The target is the cell shape determination protein CcmA from Chlorobiales.

Target sequence: MLAAIFGKKEDTASAFTASASGSNGEAKLSIIAEGTLCRGDIETSGNLRVDGKIIGNIVSTANVAIGKGGIVEGNIVAAMIKISGKVQGNLDVSNRLILDASAVVAGEIKSKLLSIDEGAIVNGTVTMTGNSSSENLSSVAASKKEYAQ

Starting binder: SEILRLIRREYRKYIKKASKKDRRKNRRYYREAVRIVRMIQRKAPKSEIRRRVLNFVRDVLRDAENSKDEAAKRLRYFMIKAIPMYYLFNGD

Modelled complex:
Amino acid sequence: MLAAIFGKKEDTASAFTASASGSNGEAKLSIIAEGTLCRGDIETSGNLRVDGKIIGNIVSTANVAIGKGGIVEGNIVAAMIKISGKVQGNLDVSNRLILDASAVVAGEIKSKLLSIDEGAIVNGTVTMTGNSSSENLSSVAASKKEYAQ
Amino acid sequence: SEILRLIRREYRKYIKKASKKDRRKNRRYYREAVRIVRMIQRKAPKSEIRRRVLNFVRDVLRDAENSKDEAAKRLRYFMIKAIPMYYLFNGD
């Protein structure tokens, strides 16, 4: 797990050092603890870890992690997302989405980079952003619509 | 571990460049950072890890913002990015 997240030793050290020199907003961490139920939207410029349940949308300019006990019913927008729990809604990820072996996602996924561990469940669609072939997938979806009518 | 090696490297890089007062604080924060990482790795109780991570970030950030010592600030900002990021992705 550590090596997959941080990469090679020397590269990890350089990347982490560059990130550490960013603004104070990027250093902030909010935690929704296990046993907490939040009904409403969360908007943050900082990192968010969810180990409880959220019914609502999450918008972060930084990183979001959904722990094994975490449940989100709503959409998530972030730069990087790691999911070990359950998400019912759409994921809009500007950089990297990581699905742990225990992850369950139901909805649309839009991400630049995607890593899926064996055992993760995705019930929905995946669109890789910055890939021109995603337009072909949209054409297939349009064809399905014709059949439904 | 890779994260402990990284923290130790940055600690060694900046610790002696700081004033005596800031070195004492940074040494304490370094020990707490190492403790938190090891608690995560051994799967200590999640509530205890969470409490220590939140207290660590609060205390270290406050001291980073209030310090005029550049080397002390760089080490503190490194730690309050490294520890929450490690917790964020490894806190299960």
């Amino acid at each position: 797990m550590l090596a997959a997240i941080f990469g090679k030793k020397e590269d990890t050290a350089s990347a982490f050092t560059a990130s550490a020199s960013g603004s104070n907003g990027e250093a902030k961490l909010s935690i929704i603890a296990e046993g907490t139920l939040c009904r409403g939207d969360i908007e943050t410029s900082g990192n968010l870890r969810v180990d409880g349940k959220i019914i609502g949308n999450i918008v972060s300019t930084a990183n979001v992690a959904i722990g094994k006990g975490g449940i989100v019913e709503g959409n998530i927008v972030a730069a990087m997302i790691k999911i070990s729990g359950k998400v019912q809604g759409n994921l809009d990820v500007s950089n990297r989405l990581i699905l742990d072996a225990s992850a369950v996602v139901a909805g649309e996924i839009k991400s630049k980079l995607l890593s899926i561990d064996e055992g993760a469940i995705v019930n929905g669609t995946v669109t890789m952003t910055g890939n021109s072939s995603s337009e072909n997938l949209s054409s297939v979806a349009a064809s399905k619509k014709e059949y439904a009518q | 571990s890779e994260i402990l090696r990284l923290i130790r490297r940055e600690y060694r890089k900046y610790i002696k460049k700081a004033s005596k007062k800031d070195r004492r604080k940074n040494r304490r924060y370094y020990r707490e950072a190492v403790r938190i990482v090891r608690m995560i790795q051994r799967k200590a109780p999640k509530s205890e890890i969470r409490r220590r991570v939140l207290n660590f970030v609060r205390d270290v950030l406050r001291d980073a913002e209030n310090s005029k010592d550049e080397a002390a600030k760089r080490l503190r900002y490194f730690m309050i990015k490294a520890i929450p990021m490690y917790y964020l992705f490894n806190g299960d």

All structures and binding effects described here are computed, and none has been checked by experiment.

## Mutant 1

How does Leu6Phe/Arg9Gln/Glu10Ile/Tyr86Lys compare with the starting binder, the first reference?

Result: It ranks far lower and cannot be placed reliably on the target. In the reference, Leu6 of helix 1 rests against target Ala13 and Phe16, Arg9 and Glu10 only graze the target, and Tyr86 makes no lasting contact. Phenylalanine might crowd position 6, but no single mutation can be blamed.

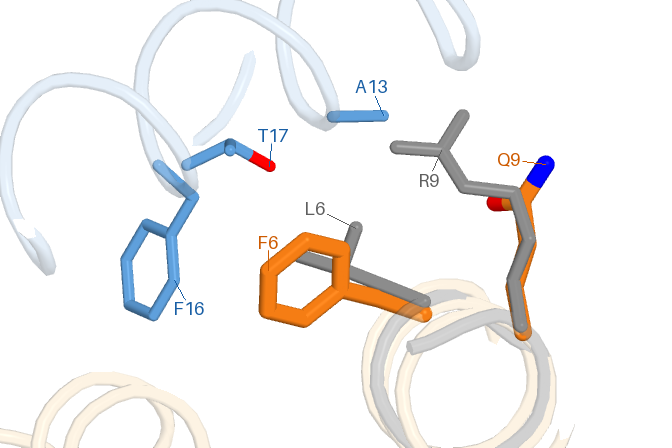
Leu6Phe and Arg9Gln overlaid on the earlier pose near target Ala13, Phe16 and Thr17, with old side chains gray, new ones orange and target residues blue. Each close-up shows one of several predicted models, with close polar atoms joined by dashes; a bond that most other predictions lack is treated as absent in the text.

## Mutant 2

What does Glu10Ser/Ala82Trp/Met85Val/Leu88Tyr do?

Result: Predicted affinity falls sharply, and no dependable binding mode emerges. Two helix 4 contact residues grow larger: Ala82, against target Phe16, and Leu88, against target Asn47, Arg49, Asn63 and Ala65. Either site may lack room, whereas Glu10 and Met85 make only marginal contact.

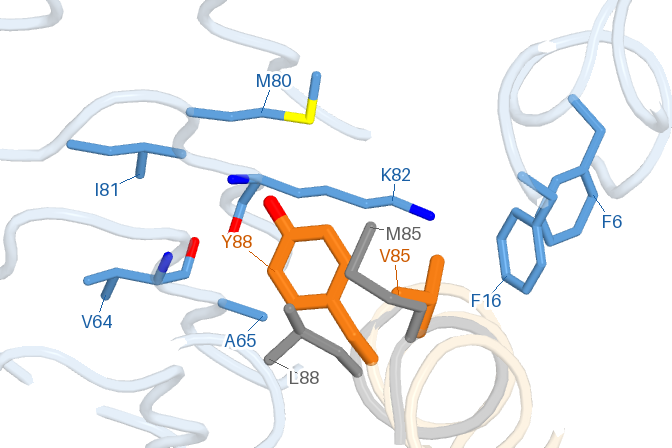
Leu88Tyr and Met85Val overlaid on the earlier pose near target Phe16, Ala65 and Met80.

## Mutant 3

Does Arg74Lys matter?

Result: The ranking is essentially unchanged. Both side chains are positive, and neither engages the target from this helix 4 position. Binder Leu6 loses touch with target Ala13 at no evident cost.

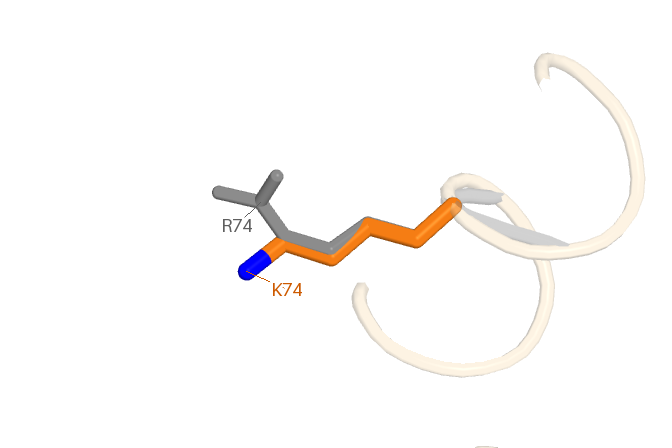
Arg74Lys, with the old binder overlaid on the new pose and no target residue close enough to draw.

## Mutant 4

What follows from Pro84Thr in helix 4?

Result: The modelled interface improves. Threonine keeps proline's contact with target Leu29 and adds Asn47. The binder repositions: its Arg50 forms a salt bridge with target Glu34, Met85 settles against Asn63, and Tyr87 makes a backbone hydrogen bond to Arg49, while some contacts with target Ala13, Phe16 and Ala20 lapse. Removing proline restores a backbone NH and may let the helix sit better. This mutant becomes the reference.

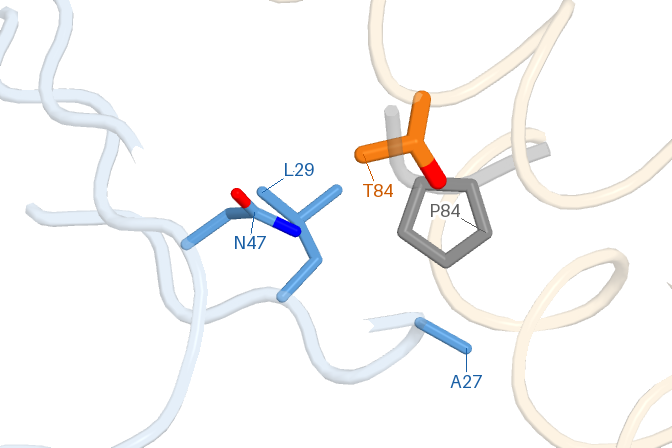
Pro84Thr beside target Ala27, Leu29 and Asn47.

## Mutant 5

What about Leu88Tyr alone?

Result: It is a much poorer predicted binder, with no trustworthy placement. Leu88 nestles among target Leu29, Asn47, Arg49 and Ala65 and makes a backbone hydrogen bond to Arg49. Tyrosine's long, rigid ring probably does not fit there, which could also explain mutant 2.

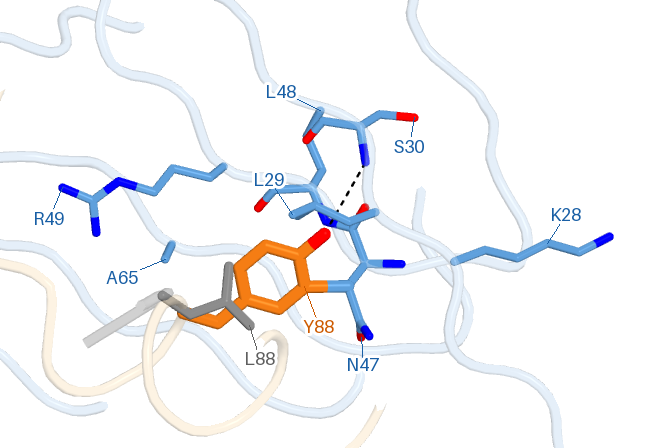
Leu88Tyr near target Leu29, Asn47, Arg49 and Ala65.

## Mutant 6

How does Arg9Gln/Glu10Thr/Asn90Thr/Asp92Trp fare?

Result: It ranks lower. The binder's terminal Asp92 forms a salt bridge with target Arg49 and hydrogen bonds with Ser84 and the Lys68 backbone. Tryptophan merely leans on Arg49, and binder Gly91 loses its backbone bond to that residue. These losses plausibly outweigh removing a negative charge near target Asp51 and Asp100. However, positions 9 and 10 also lose their contacts, so the cause is not isolated. Position 90 stays peripheral.

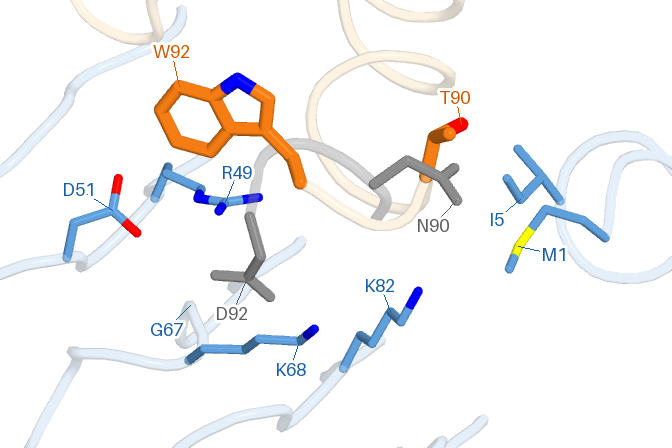
Asp92Trp and Asn90Thr near target Arg49, Asp51, Lys68 and Lys82.

## Mutant 7

What is the effect of Ile3Val in helix 1?

Result: Predicted affinity holds level. The shorter valine gives up isoleucine's contact with target Leu2. As the binder moves, its Lys81 gains a hydrogen bond to the target's Ala20 backbone and its Arg50 loses the Glu34 salt bridge, changes that may cancel.

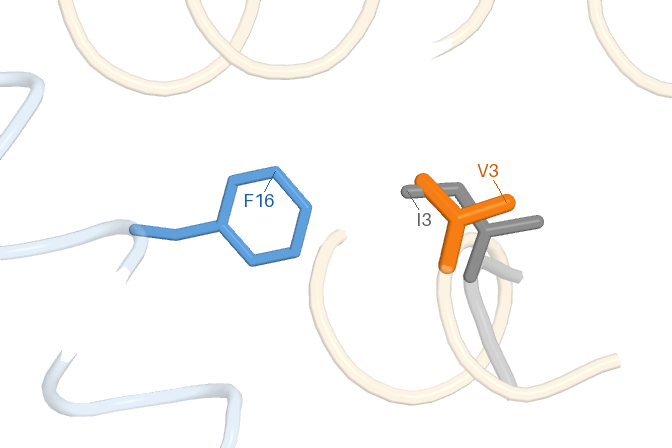
Ile3Val near target Phe16, with the old binder overlaid on the new pose.

## Mutant 8

Does Arg9Tyr change anything?

Result: It ranks about the same. Arginine skims target Lys9, Glu10 and Thr12, while tyrosine lies against Lys9 in a shifted pose. This helix 1 contact seems to count for little.

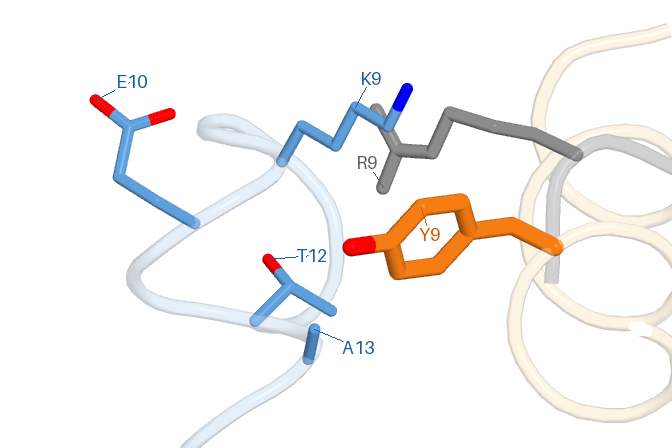
Arg9Tyr near target Lys9, Glu10, Thr12 and Ala13.

## Mutant 9

How does the binder respond to Ala82Lys?

Result: The modelled interface is neither better nor worse. Ala82 now only brushes target Phe6, and lysine finds no stable partner as the binder shifts. A long, flexible side chain can presumably point into solvent here.

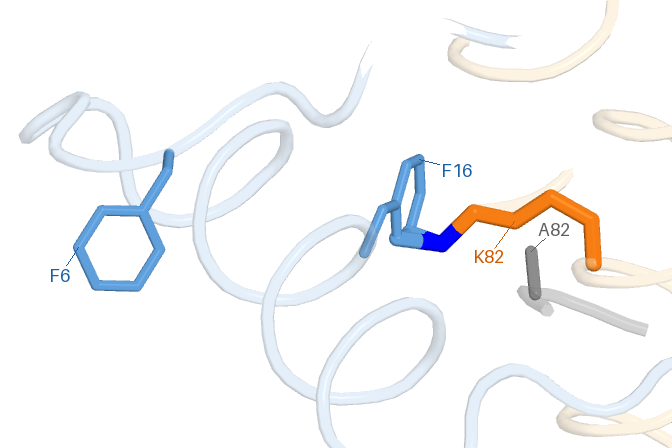
Binder Ala82Lys near target Phe6 and Phe16.

## Mutant 10

What comes of Val57Thr/Tyr87Leu/Leu88Tyr/Asp92Glu?

Result: It ranks far worse, and its placement is uncertain. The mutations alter Tyr87, which covers target Leu29, Ile31 and Arg49, lengthen the salt-bridging Asp92, and make Val57, near target Ala27, polar. Leu88Tyr alone causes a comparable drop, so the other three cannot be judged.

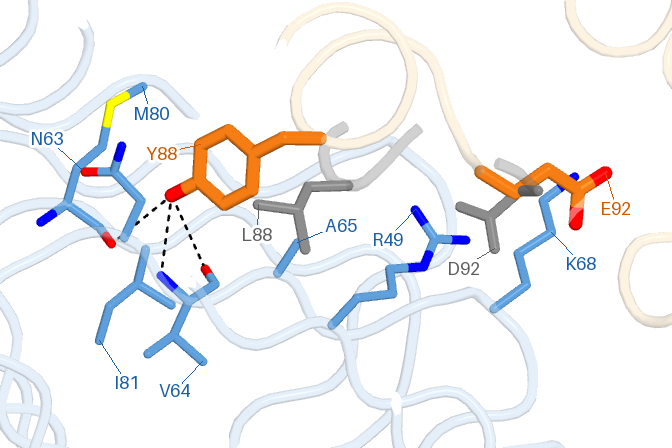
Leu88Tyr and Asp92Glu near target Arg49, Asn63, Ala65 and Lys68.

## Mutant 11

Where does Glu2Tyr/Phe78Tyr/Ile80Ala/Gly91Ser rank?

Result: It ranks higher. Tyr2 grazes target Ser14, the ring at position 78 moves from target Phe16 to Ala20, and Ala80 touches Ala27 more lightly than isoleucine did. Backbone bonds to target Arg49 disappear at binder positions 91 and 87. In the shifted pose, however, binder Thr84 hydrogen-bonds to the Ala27 backbone, Leu61 meets Lys28 and Leu88 reaches Asn63. The smaller Ala80 may allow closer seating, though no mutation is tested alone. All four carry forward in the new reference.

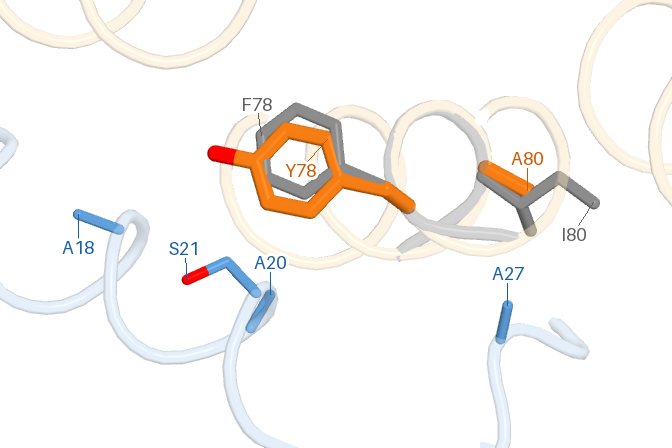
Phe78Tyr and Ile80Ala near target Ala20 and Ala27, with the old binder overlaid on the new pose.

## Mutant 12

What happens with Leu6Glu?

Result: Predicted affinity stays about where it was. Position 6 no longer engages the target in this reference, and neither does glutamate, a residue well suited to an exposed helix.

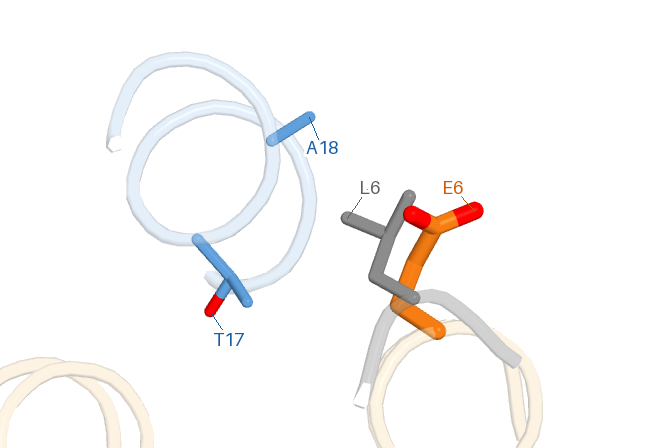
Leu6Glu near target Thr17 and Ala18.

## Mutant 13

How does Ser1Glu/Tyr86Asp/Phe89Tyr/Ser91Ala perform?

Result: The modelled interface deteriorates. Phe89 lies among target Phe16, Asn63, Ala65, Met80 and Lys82. Tyrosine keeps Met80 and the backbone bond to Lys82 and reaches Ile98, but loses the other packing. Binder Leu88 loses its Asn63 contact and its backbone bond to Arg49, although Ala91 and Tyr87 gain such bonds. Positions 1 and 86 stay clear of the target, making the added hydroxyl at 89 a likely but unproven cause.

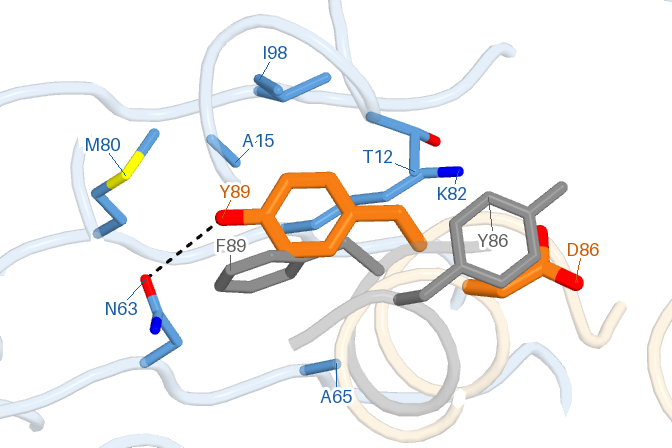
Phe89Tyr and Tyr86Asp near target Asn63, Ala65, Met80, Lys82 and Ile98.

## Mutant 14

Does Val34Ile in helix 2 make a difference?

Result: The ranking hardly moves. Both side chains are hydrophobic and branched, and both lie away from the interface.

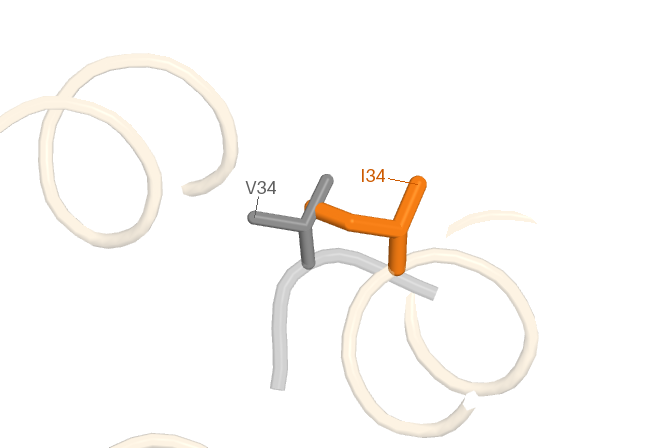
Val34Ile, with no target residue close enough to draw.

## Mutant 15

What does Leu6Glu/Leu54Ala/Arg74Lys/Thr84Ser bring?

Result: It is a better predicted binder. Ser84 keeps the hydrogen bond to the target's Ala27 backbone, loses Leu29, and hydrogen-bonds to Asn47, which threonine only rested against. Ala54 in helix 3 releases target Leu29 and just brushes Ile31. Glu6 contacts target Phe16, Lys74 remains uninvolved, and binder Lys46 approaches the like-charged target Arg49. Leu6Glu and Arg74Lys were each neutral earlier, which suggests, without proving, that the smaller residues at 54 and 84 are responsible. All four mutations are kept.

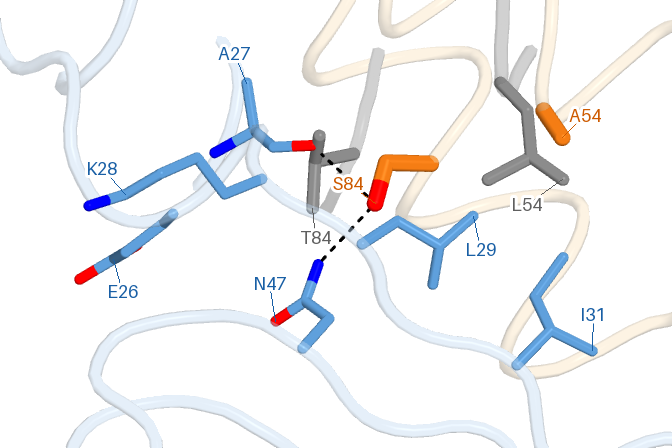
Thr84Ser and Leu54Ala near target Ala27, Leu29, Ile31 and Asn47.

## What does this target want from a binder?

Mutant 15 is the best design overall, ranking far above the start with a confidently modelled interface.

Final binder: SYILREIRREYRKYIKKASKKDRRKNRRYYREAVRIVRMIQRKAPKSEIRRRVANFVRDVLRDAENSKDEAAKKLRYYMAKAISMYYLFNSD

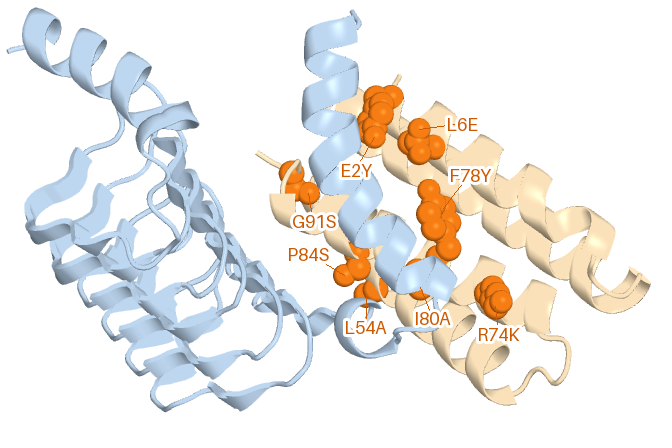
The final complex, with the target pale blue, the binder pale orange and side chains that differ from the start as orange spheres.

The predictions favor an interface carried by helix 4 and the binder's tail. Position 84 suits a small hydroxyl side chain near target Ala27 and Asn47. Tyr87 covers target Leu29, Ile31 and Arg49, Leu88 fits between Asn47, Arg49, Asn63 and Ala65, and Phe89 lies against Asn63, Met80 and Lys82. An acidic residue at 92 pairs with target Arg49 and hydrogen-bonds to Lys68 and Ser84. Alanines at binder positions 54 and 80 accompany gains, while the single mutations tried at 3, 6, 9, 34, 74 and 82 make little difference.

The predictions weigh most clearly against tyrosine at 88. They also disfavor proline at 84 and, less certainly, tyrosine at 89 and tryptophan at 92.